The target is thiol reductase thioredoxin from Microbacteriaceae.

Target sequence: MQLDLWTSAFCAPCAAARRAVADAARIVPGLDVVERDVASYPDDAEDLGIRSTPTIIVRRADGAEVFRSPGVPSRDQLLLAVAKAVD

Starting minibinder sequence: SKESEAKVVELFSKMSESALRNFFIALIKFRKHEKKKGIKELTKKLFKKWVRKNNSKEDAKVFVKVIDEL

Co-folded model of the target and the binder:
């Protein structure tokens, strides 16, 4: 399972998103976390329909998206999303 | 269900990080053994047994309901 965290340079709530993601990653073994800056990957962000930052996307190992939260989810909301992604 | 999911989120917020880590280790282990529907049902049964053994009766009921919905 993989967690993508989409951020930008002028994103006040992104620090809280990073903390929630770090907390989830500390708890769940084998959770792959990748942070992507929308300015660095603009075509990918557009293809995924990312309209705001932070955006967090959780996928199964086969790539299927099981969770997308615009804004800042709690650690525990992320833990539930990750539980659904375990295959 | 949304109600069951909200209850699981609330339960996660009350668990220690160690207990959460053990829950996810067990979940990952049992999910890796799912190959067929019959194997899936046995694996789900074994995971529910583990959950009942490692949590209070009340908390286990919440987890078991969500596991059945997966």
């Amino acid at each position: 399972m993989q967690l993508d965290l989409w951020t930008s340079a002028f994103c006040a709530p992104c620090a809280a998103a990073r903390r929630a993601v770090a907390d989830a990653a500390r708890i769940v073994p084998g959770l792959d976390v990748v942070e992507r800056d929308v300015a660095s990957y603009p075509d990918d962000a557009e293809d995924l329909g990312i309209r705001s930052t932070p955006t967090i996307i959780v996928r199964r190992a086969d790539g299927a998206e099981v969770f997308r939260s615009p804004g800042v989810p709690s650690r525990d909301q992320l833990l539930l999303a990750v539980a659904k992604a375990v295959d | 269900s949304k109600e069951s999911e909200a209850k699981v989120v609330e339960l996660f917020s009350k668990m220690s990080e160690s207990a959460l880590r053990n829950f996810f280790i067990a979940l990952i282990k049992f999910r890796k053994h799912e190959k067929k529907k019959g194997i899936k049902e046995l694996t789900k049964k074994l995971f529910k047994k583990w959950v009942r053994k490692n949590n209070s009766k009340e908390d286990a009921k919440v987890f078991v309901k969500v596991i059945d919905e997966l």

Every structure and binding outcome described here is a computed prediction, and none has been measured.

Problem: The first trial changes the binder's arginine 31 to leucine. Arg31, on helix 2, rests against the target's Val86 and hydrogen bonds to its backbone. Does this replacement make the binder stickier?

Solution: No, it is predicted to be far less sticky, so the starting design remains the incumbent, the best so far. No reliable bound arrangement emerges. Leucine may lack the reach or polar tip that suits this end of the target chain.

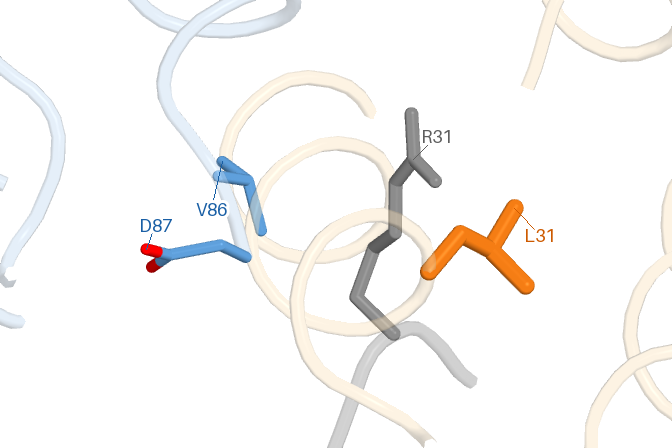
Arginine 31 to leucine, overlaid on the earlier pose near the target's Val86 and Asp87, with the old side chain gray, the new one orange and target residues blue. The close-ups each come from a single predicted structure, whose polar contacts are dashed; only those that persist from model to model count as bonds in the text.

Problem: Ser13, on binder helix 1, only grazes the target's Arg75 and Asp76. Is the serine 13 to arginine variant a stronger or weaker binder than the incumbent?

Solution: Neither, it is predicted to be about on par, and it is not kept. Arginine also just brushes those residues, so its length and charge apparently find no useful partner.

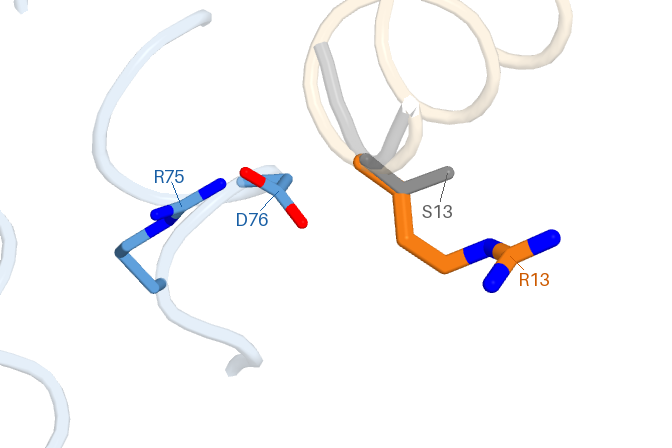
Serine 13 to arginine, with the target's Arg75 and Asp76.

Problem: This trial changes the binder's arginine 31 to methionine, replacing the side chain that touches and hydrogen bonds to the target's Val86. Does binding improve on the incumbent's?

Solution: No, predicted binding declines sharply, and Arg31 stays. The variant cannot be placed on the target with confidence. Methionine is long and flexible but uncharged, which suggests that a flexible nonpolar chain cannot stand in for arginine here.

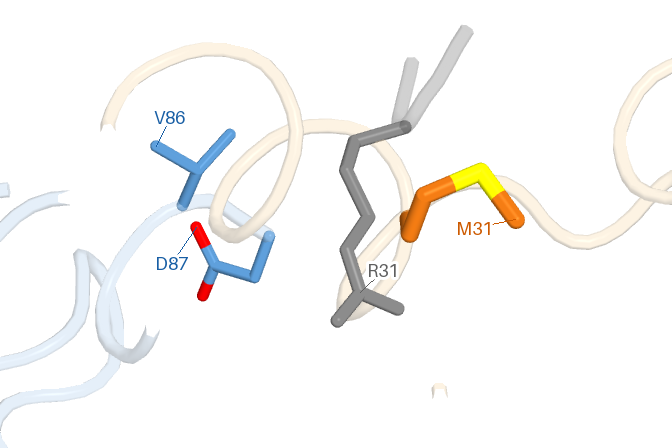
Arginine 31 to methionine, overlaid on the earlier pose beside the target's Val86 and Asp87.

Problem: Phe24, on binder helix 2, nestles among the target's Val28, Leu79, Val82 and Ala83. Does changing phenylalanine 24 to aspartate reduce affinity?

Solution: Yes, computed affinity drops steeply, and the incumbent stands. There is no dependable complex to inspect. The likely cause is that aspartate removes a large ring from a nonpolar patch and substitutes a charge that is costly to bury.

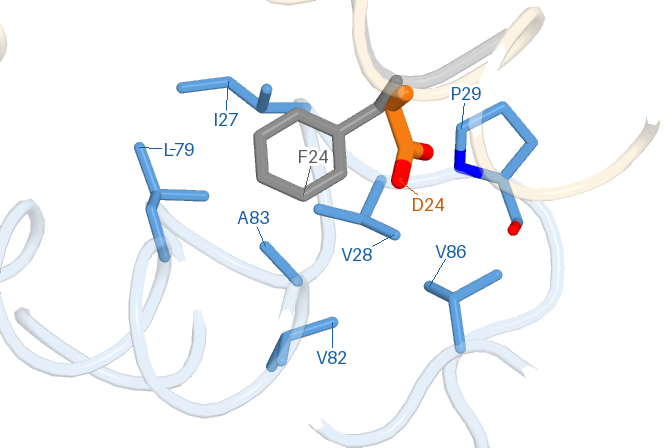
Phenylalanine 24 to aspartate, overlaid on the earlier pose among target residues including Val28, Leu79, Val82 and Ala83.

Problem: Ile28, on binder helix 2, lies against the target's Pro29 and Val86. Does changing isoleucine 28 to arginine make the binder stickier?

Solution: No, it is modelled as about equally sticky, and Ile28 stays. Arginine still touches Val86 and hydrogen bonds to the backbone of Pro29, while the binder's Arg21 comes to rest on that proline. The new contacts may simply balance the packing given up.

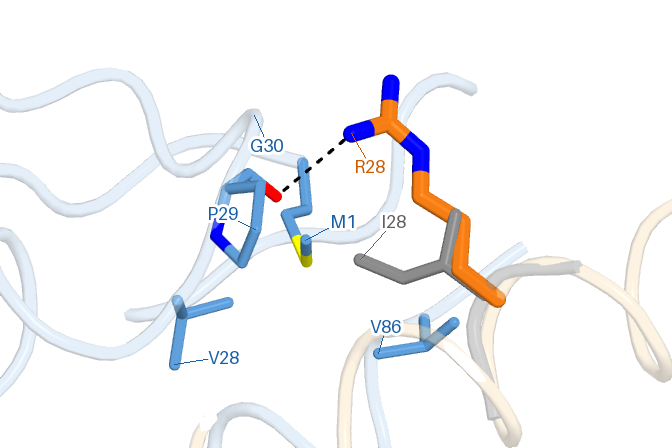
Isoleucine 28 to arginine, with target residues including Val28, Pro29 and Val86.

Problem: Changing the binder's isoleucine 28 to valine shortens the side chain that meets the target's Pro29 and Val86. Is this variant stronger or weaker than the incumbent?

Solution: Neither, its predicted binding is about level, and it is set aside. Valine keeps Val86 but loses Pro29. Elsewhere, the binder's Val8 and Leu70 gain contact with the target's Leu80 and Ala83, respectively. Packing against Pro29 from position 28 seems dispensable.

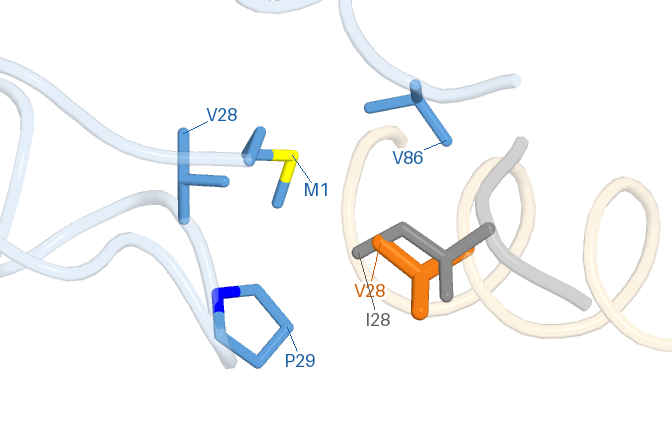
Isoleucine 28 to valine, with the target's Met1, Val28, Pro29 and Val86.

Problem: Leu20, on binder helix 2, contacts the target's nonpolar Ile27 and Leu79. Compared with the incumbent, does the leucine 20 to glutamate version have improved binding?

Solution: Yes, predicted binding improves, and this variant becomes the incumbent. Glu20 keeps both contacts and adds a salt bridge to the target's Arg75, while the binder's Val8 meets the target's Leu80. Glutamate's carbon stem probably preserves the packing as its charged tip pairs with arginine, a benefit that seems to outweigh the like charge of the target's nearby Asp76.

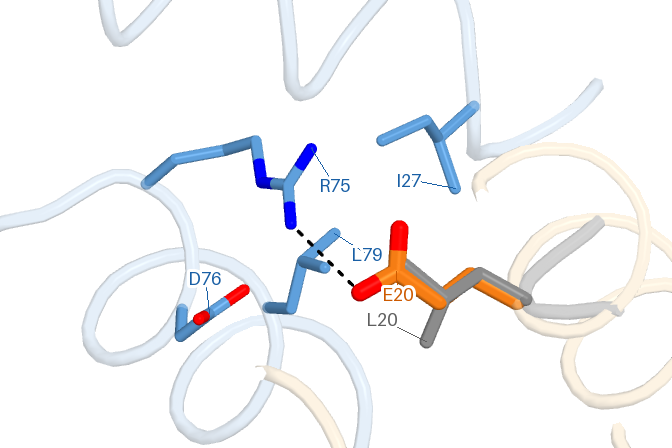
Leucine 20 to glutamate, with the target's Ile27, Arg75, Asp76 and Leu79.

Problem: Phe12, on binder helix 1, presses against Asp76, Leu79 and Leu80 on a target helix. Does changing phenylalanine 12 to valine reduce affinity?

Solution: Yes, expected affinity falls greatly, and Phe12 is retained. Valine makes no lasting target contact, probably because it is too short. The binder's Glu20 and Ile28 also lose the target's Leu79 and Val86, respectively. New contacts from the binder's Phe24 to the target's Ile27, and from the binder's Leu70 to the target's Lys84, evidently do not compensate.

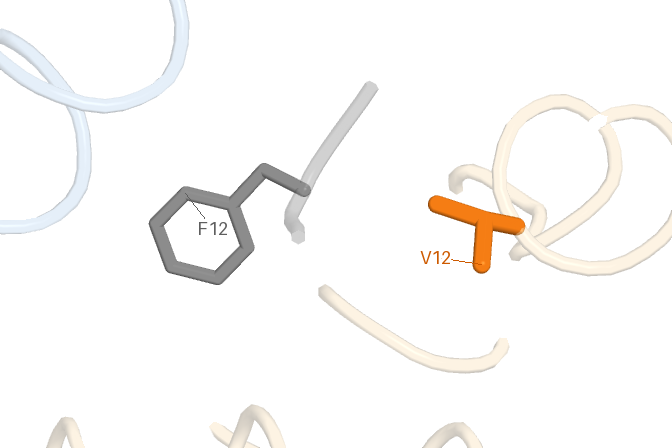
Phenylalanine 12 to valine, with the old binder overlaid on the new pose and no target residue close enough to draw.

Problem: Glu17, on binder helix 2, forms a salt bridge with the target's Arg26 and touches its Ile27. Does changing glutamate 17 to valine make the binder stickier?

Solution: No, it is predicted to be about as sticky, and the incumbent holds. Valine only skims the target's Ile27 and Arg75. The lost salt bridge apparently contributes little, perhaps because water competes for both charges.

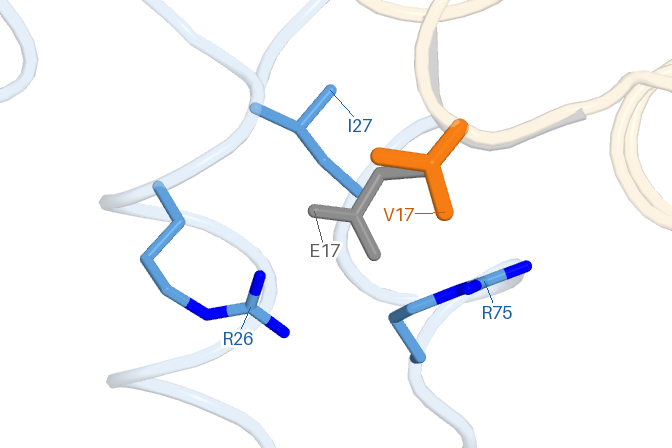
Glutamate 17 to valine, with the target's Arg26, Ile27 and Arg75.

Problem: Trp50, on binder helix 3, has no consistent contact with the target. Is the tryptophan 50 to tyrosine variant a stronger or weaker binder than the incumbent?

Solution: Stronger, by prediction, so Tyr50 joins Glu20 in the new incumbent. Tyrosine makes no consistent target contact either, and the binder's Val9 loses touch with the target's Leu80. The contacts do not explain the gain, though an effect on the binder's own fold is possible.

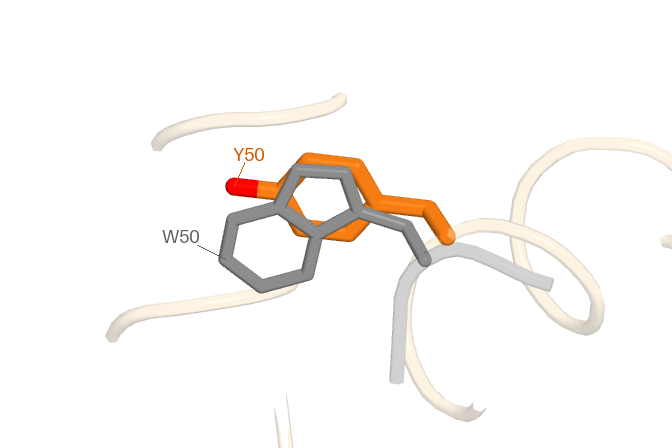
Tryptophan 50 to tyrosine, with no target residue close enough to draw.

Problem: Thr43 sits in a binder loop and has no regular partner on the target. Does changing threonine 43 to aspartate improve binding over the incumbent?

Solution: No, computed binding is on a par, and Thr43 stays. Aspartate also fails to engage the target, so its charge presumably has little bearing on the interface.

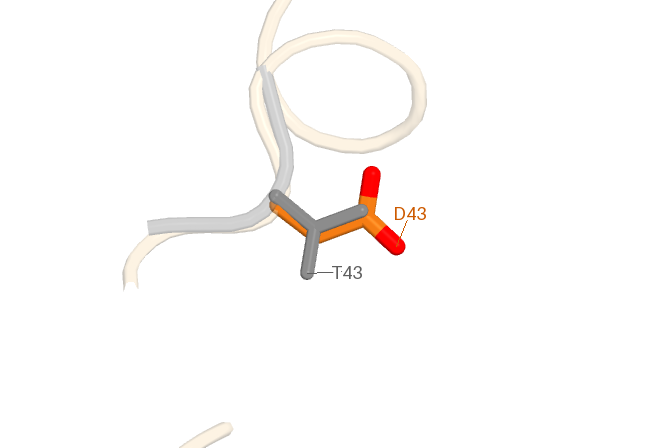
Threonine 43 to aspartate, with no target residue near enough to show.

Problem: His33, on binder helix 2, makes no sustained target contact. Does changing histidine 33 to leucine reduce affinity?

Solution: No, predicted affinity seems steady, and the replacement is not carried forward. Leucine likewise finds no target partner. Added nonpolar surface probably offers little when nothing lies against it.

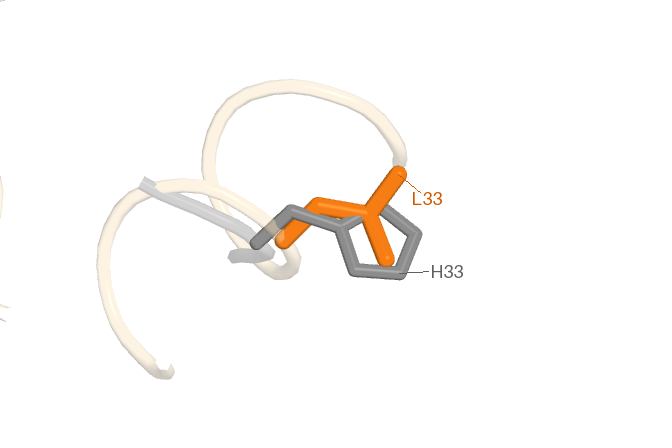
Histidine 33 to leucine, with no target residue within drawing range.

Problem: Leu27, on binder helix 2, sits against the target's Ala83 and Val86. Does changing leucine 27 to phenylalanine make the binder stickier?

Solution: No, it is modelled as less sticky, and Leu27 stays. The ring touches the same residues, and the binder's Val9 and Arg21 pick up the target's Leu80 and Ile27, respectively. However, the binder's Phe24 loses the target's Val82. The extra bulk may disturb the fit of the neighbouring ring.

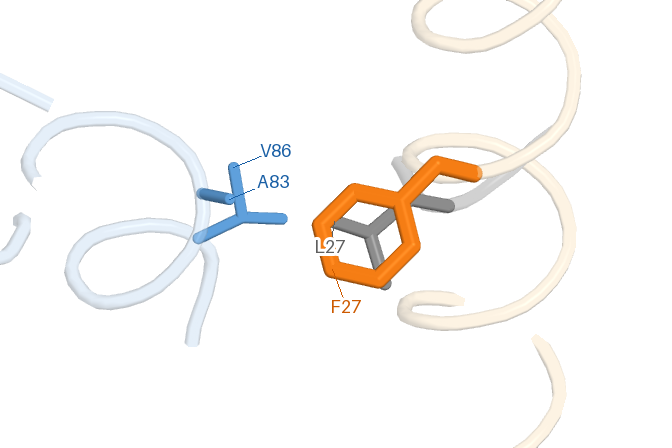
Leucine 27 to phenylalanine, with the target's Ala83 and Val86.

Problem: This trial changes the binder's leucine 27 to aspartate, again at the contact with the target's Ala83 and Val86. Is the variant stronger or weaker than the incumbent?

Solution: It is predicted to be much weaker and is dropped. No convincing binding mode is found. A short, charged side chain probably suits these nonpolar partners poorly. Together with the phenylalanine result, this suggests that position 27 needs both nonpolar character and moderate size.

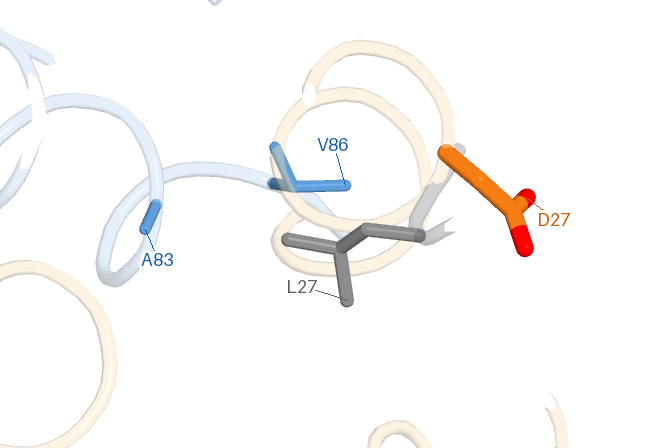
Leucine 27 to aspartate, overlaid on the earlier pose by the target's Ala83 and Val86.

Problem: With Glu20 and Tyr50 in place, the binder's Arg31 still leans on the target's Val86, though without the backbone hydrogen bond. Does changing arginine 31 to leucine improve binding in this setting?

Solution: No, predicted binding again declines sharply, and Arg31 stays. The variant yields no trustworthy complex. Since this incumbent lacks the hydrogen bond, that bond alone cannot explain the preference for arginine. Its reach and positive charge near the target's terminal Asp87 may matter, which would also fit the methionine result.

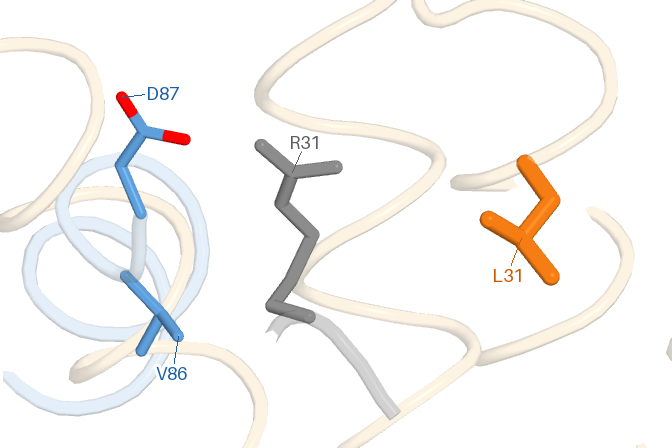
Arginine 31 to leucine, superimposed on the earlier pose with the target's Val86 and Asp87.

Problem: The binder's Phe12 still contacts the target's Asp76, Leu79 and Leu80. Does changing phenylalanine 12 to leucine reduce affinity?

Solution: Yes, computed affinity decreases greatly, and the incumbent is unchanged. The bound position is too uncertain to assign contacts. With both valine and leucine faring badly, nonpolar character alone seems insufficient, and the ring's size and flat face are probably needed.

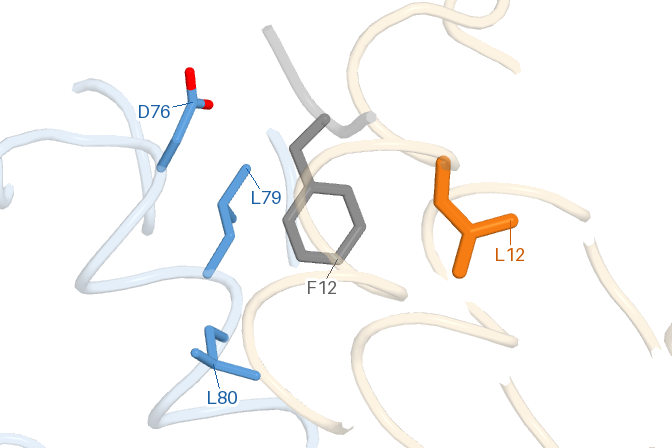
Phenylalanine 12 to leucine, overlaid on the earlier pose with the target's Asp76, Leu79 and Leu80.

Problem: Val8, on binder helix 1, touches the target's Leu80. Does changing valine 8 to leucine make the binder stickier?

Solution: No, it is predicted to be far less sticky, and Val8 stays. Leucine only grazes the target's Leu80 and Ala83. The binder's Val9 trades the target's Asp76 and Gln77 for Leu80, which the binder's Phe12 loses. The binder's Glu5 and Arg21 gain packing against the target's Lys84 and Ile27, respectively. The longer side chain plausibly nudges helix 1 out of its preferred seat.

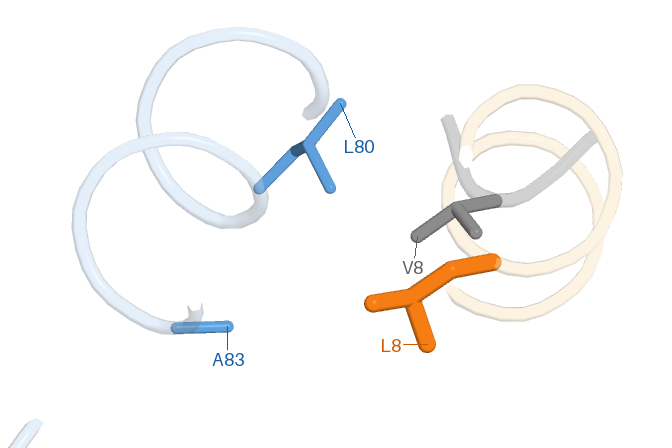
Valine 8 to leucine, with the target's Leu80 and Ala83.

The best design overall carries leucine 20 to glutamate and tryptophan 50 to tyrosine. It is predicted to bind far better than the start, with a confidently modelled interface.

Final sequence: SKESEAKVVELFSKMSESAERNFFIALIKFRKHEKKKGIKELTKKLFKKYVRKNNSKEDAKVFVKVIDEL

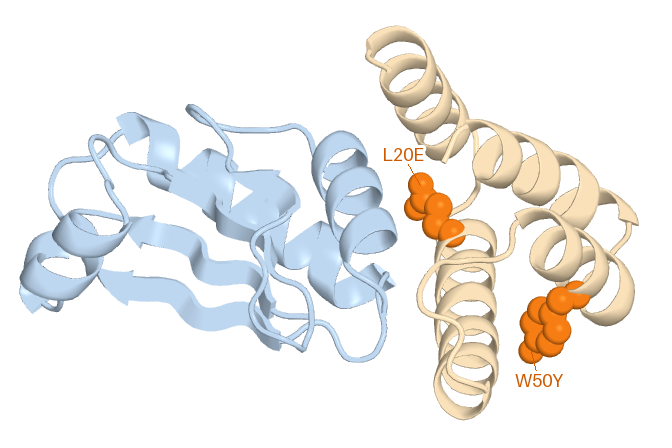
The whole final complex, with the target pale blue, the binder pale orange and the replaced side chains, Glu20 and Tyr50, as orange spheres.

The predictions favor a binder whose first two helices cover the target's nonpolar surface around Leu79, Leu80, Ala83 and Val86. On the binder, that means phenylalanine at positions 12 and 24, a medium-sized nonpolar leucine at 27 and a compact valine at 8. They also favor arginine at 31, and glutamate at 20, where it can both pack and pair with the target's Arg75. Tyrosine is preferred to tryptophan at 50, for reasons the contacts leave open.

Binder positions 13, 17, 28, 33 and 43 tolerate the replacements tried, while the binder's Glu5, Val9 and Lys35 contact the target but remain untested. The predictions argue against aspartate at 24 or 27, smaller aliphatic residues at 12, added bulk at 8 or 27, and uncharged nonpolar substitutes at 31.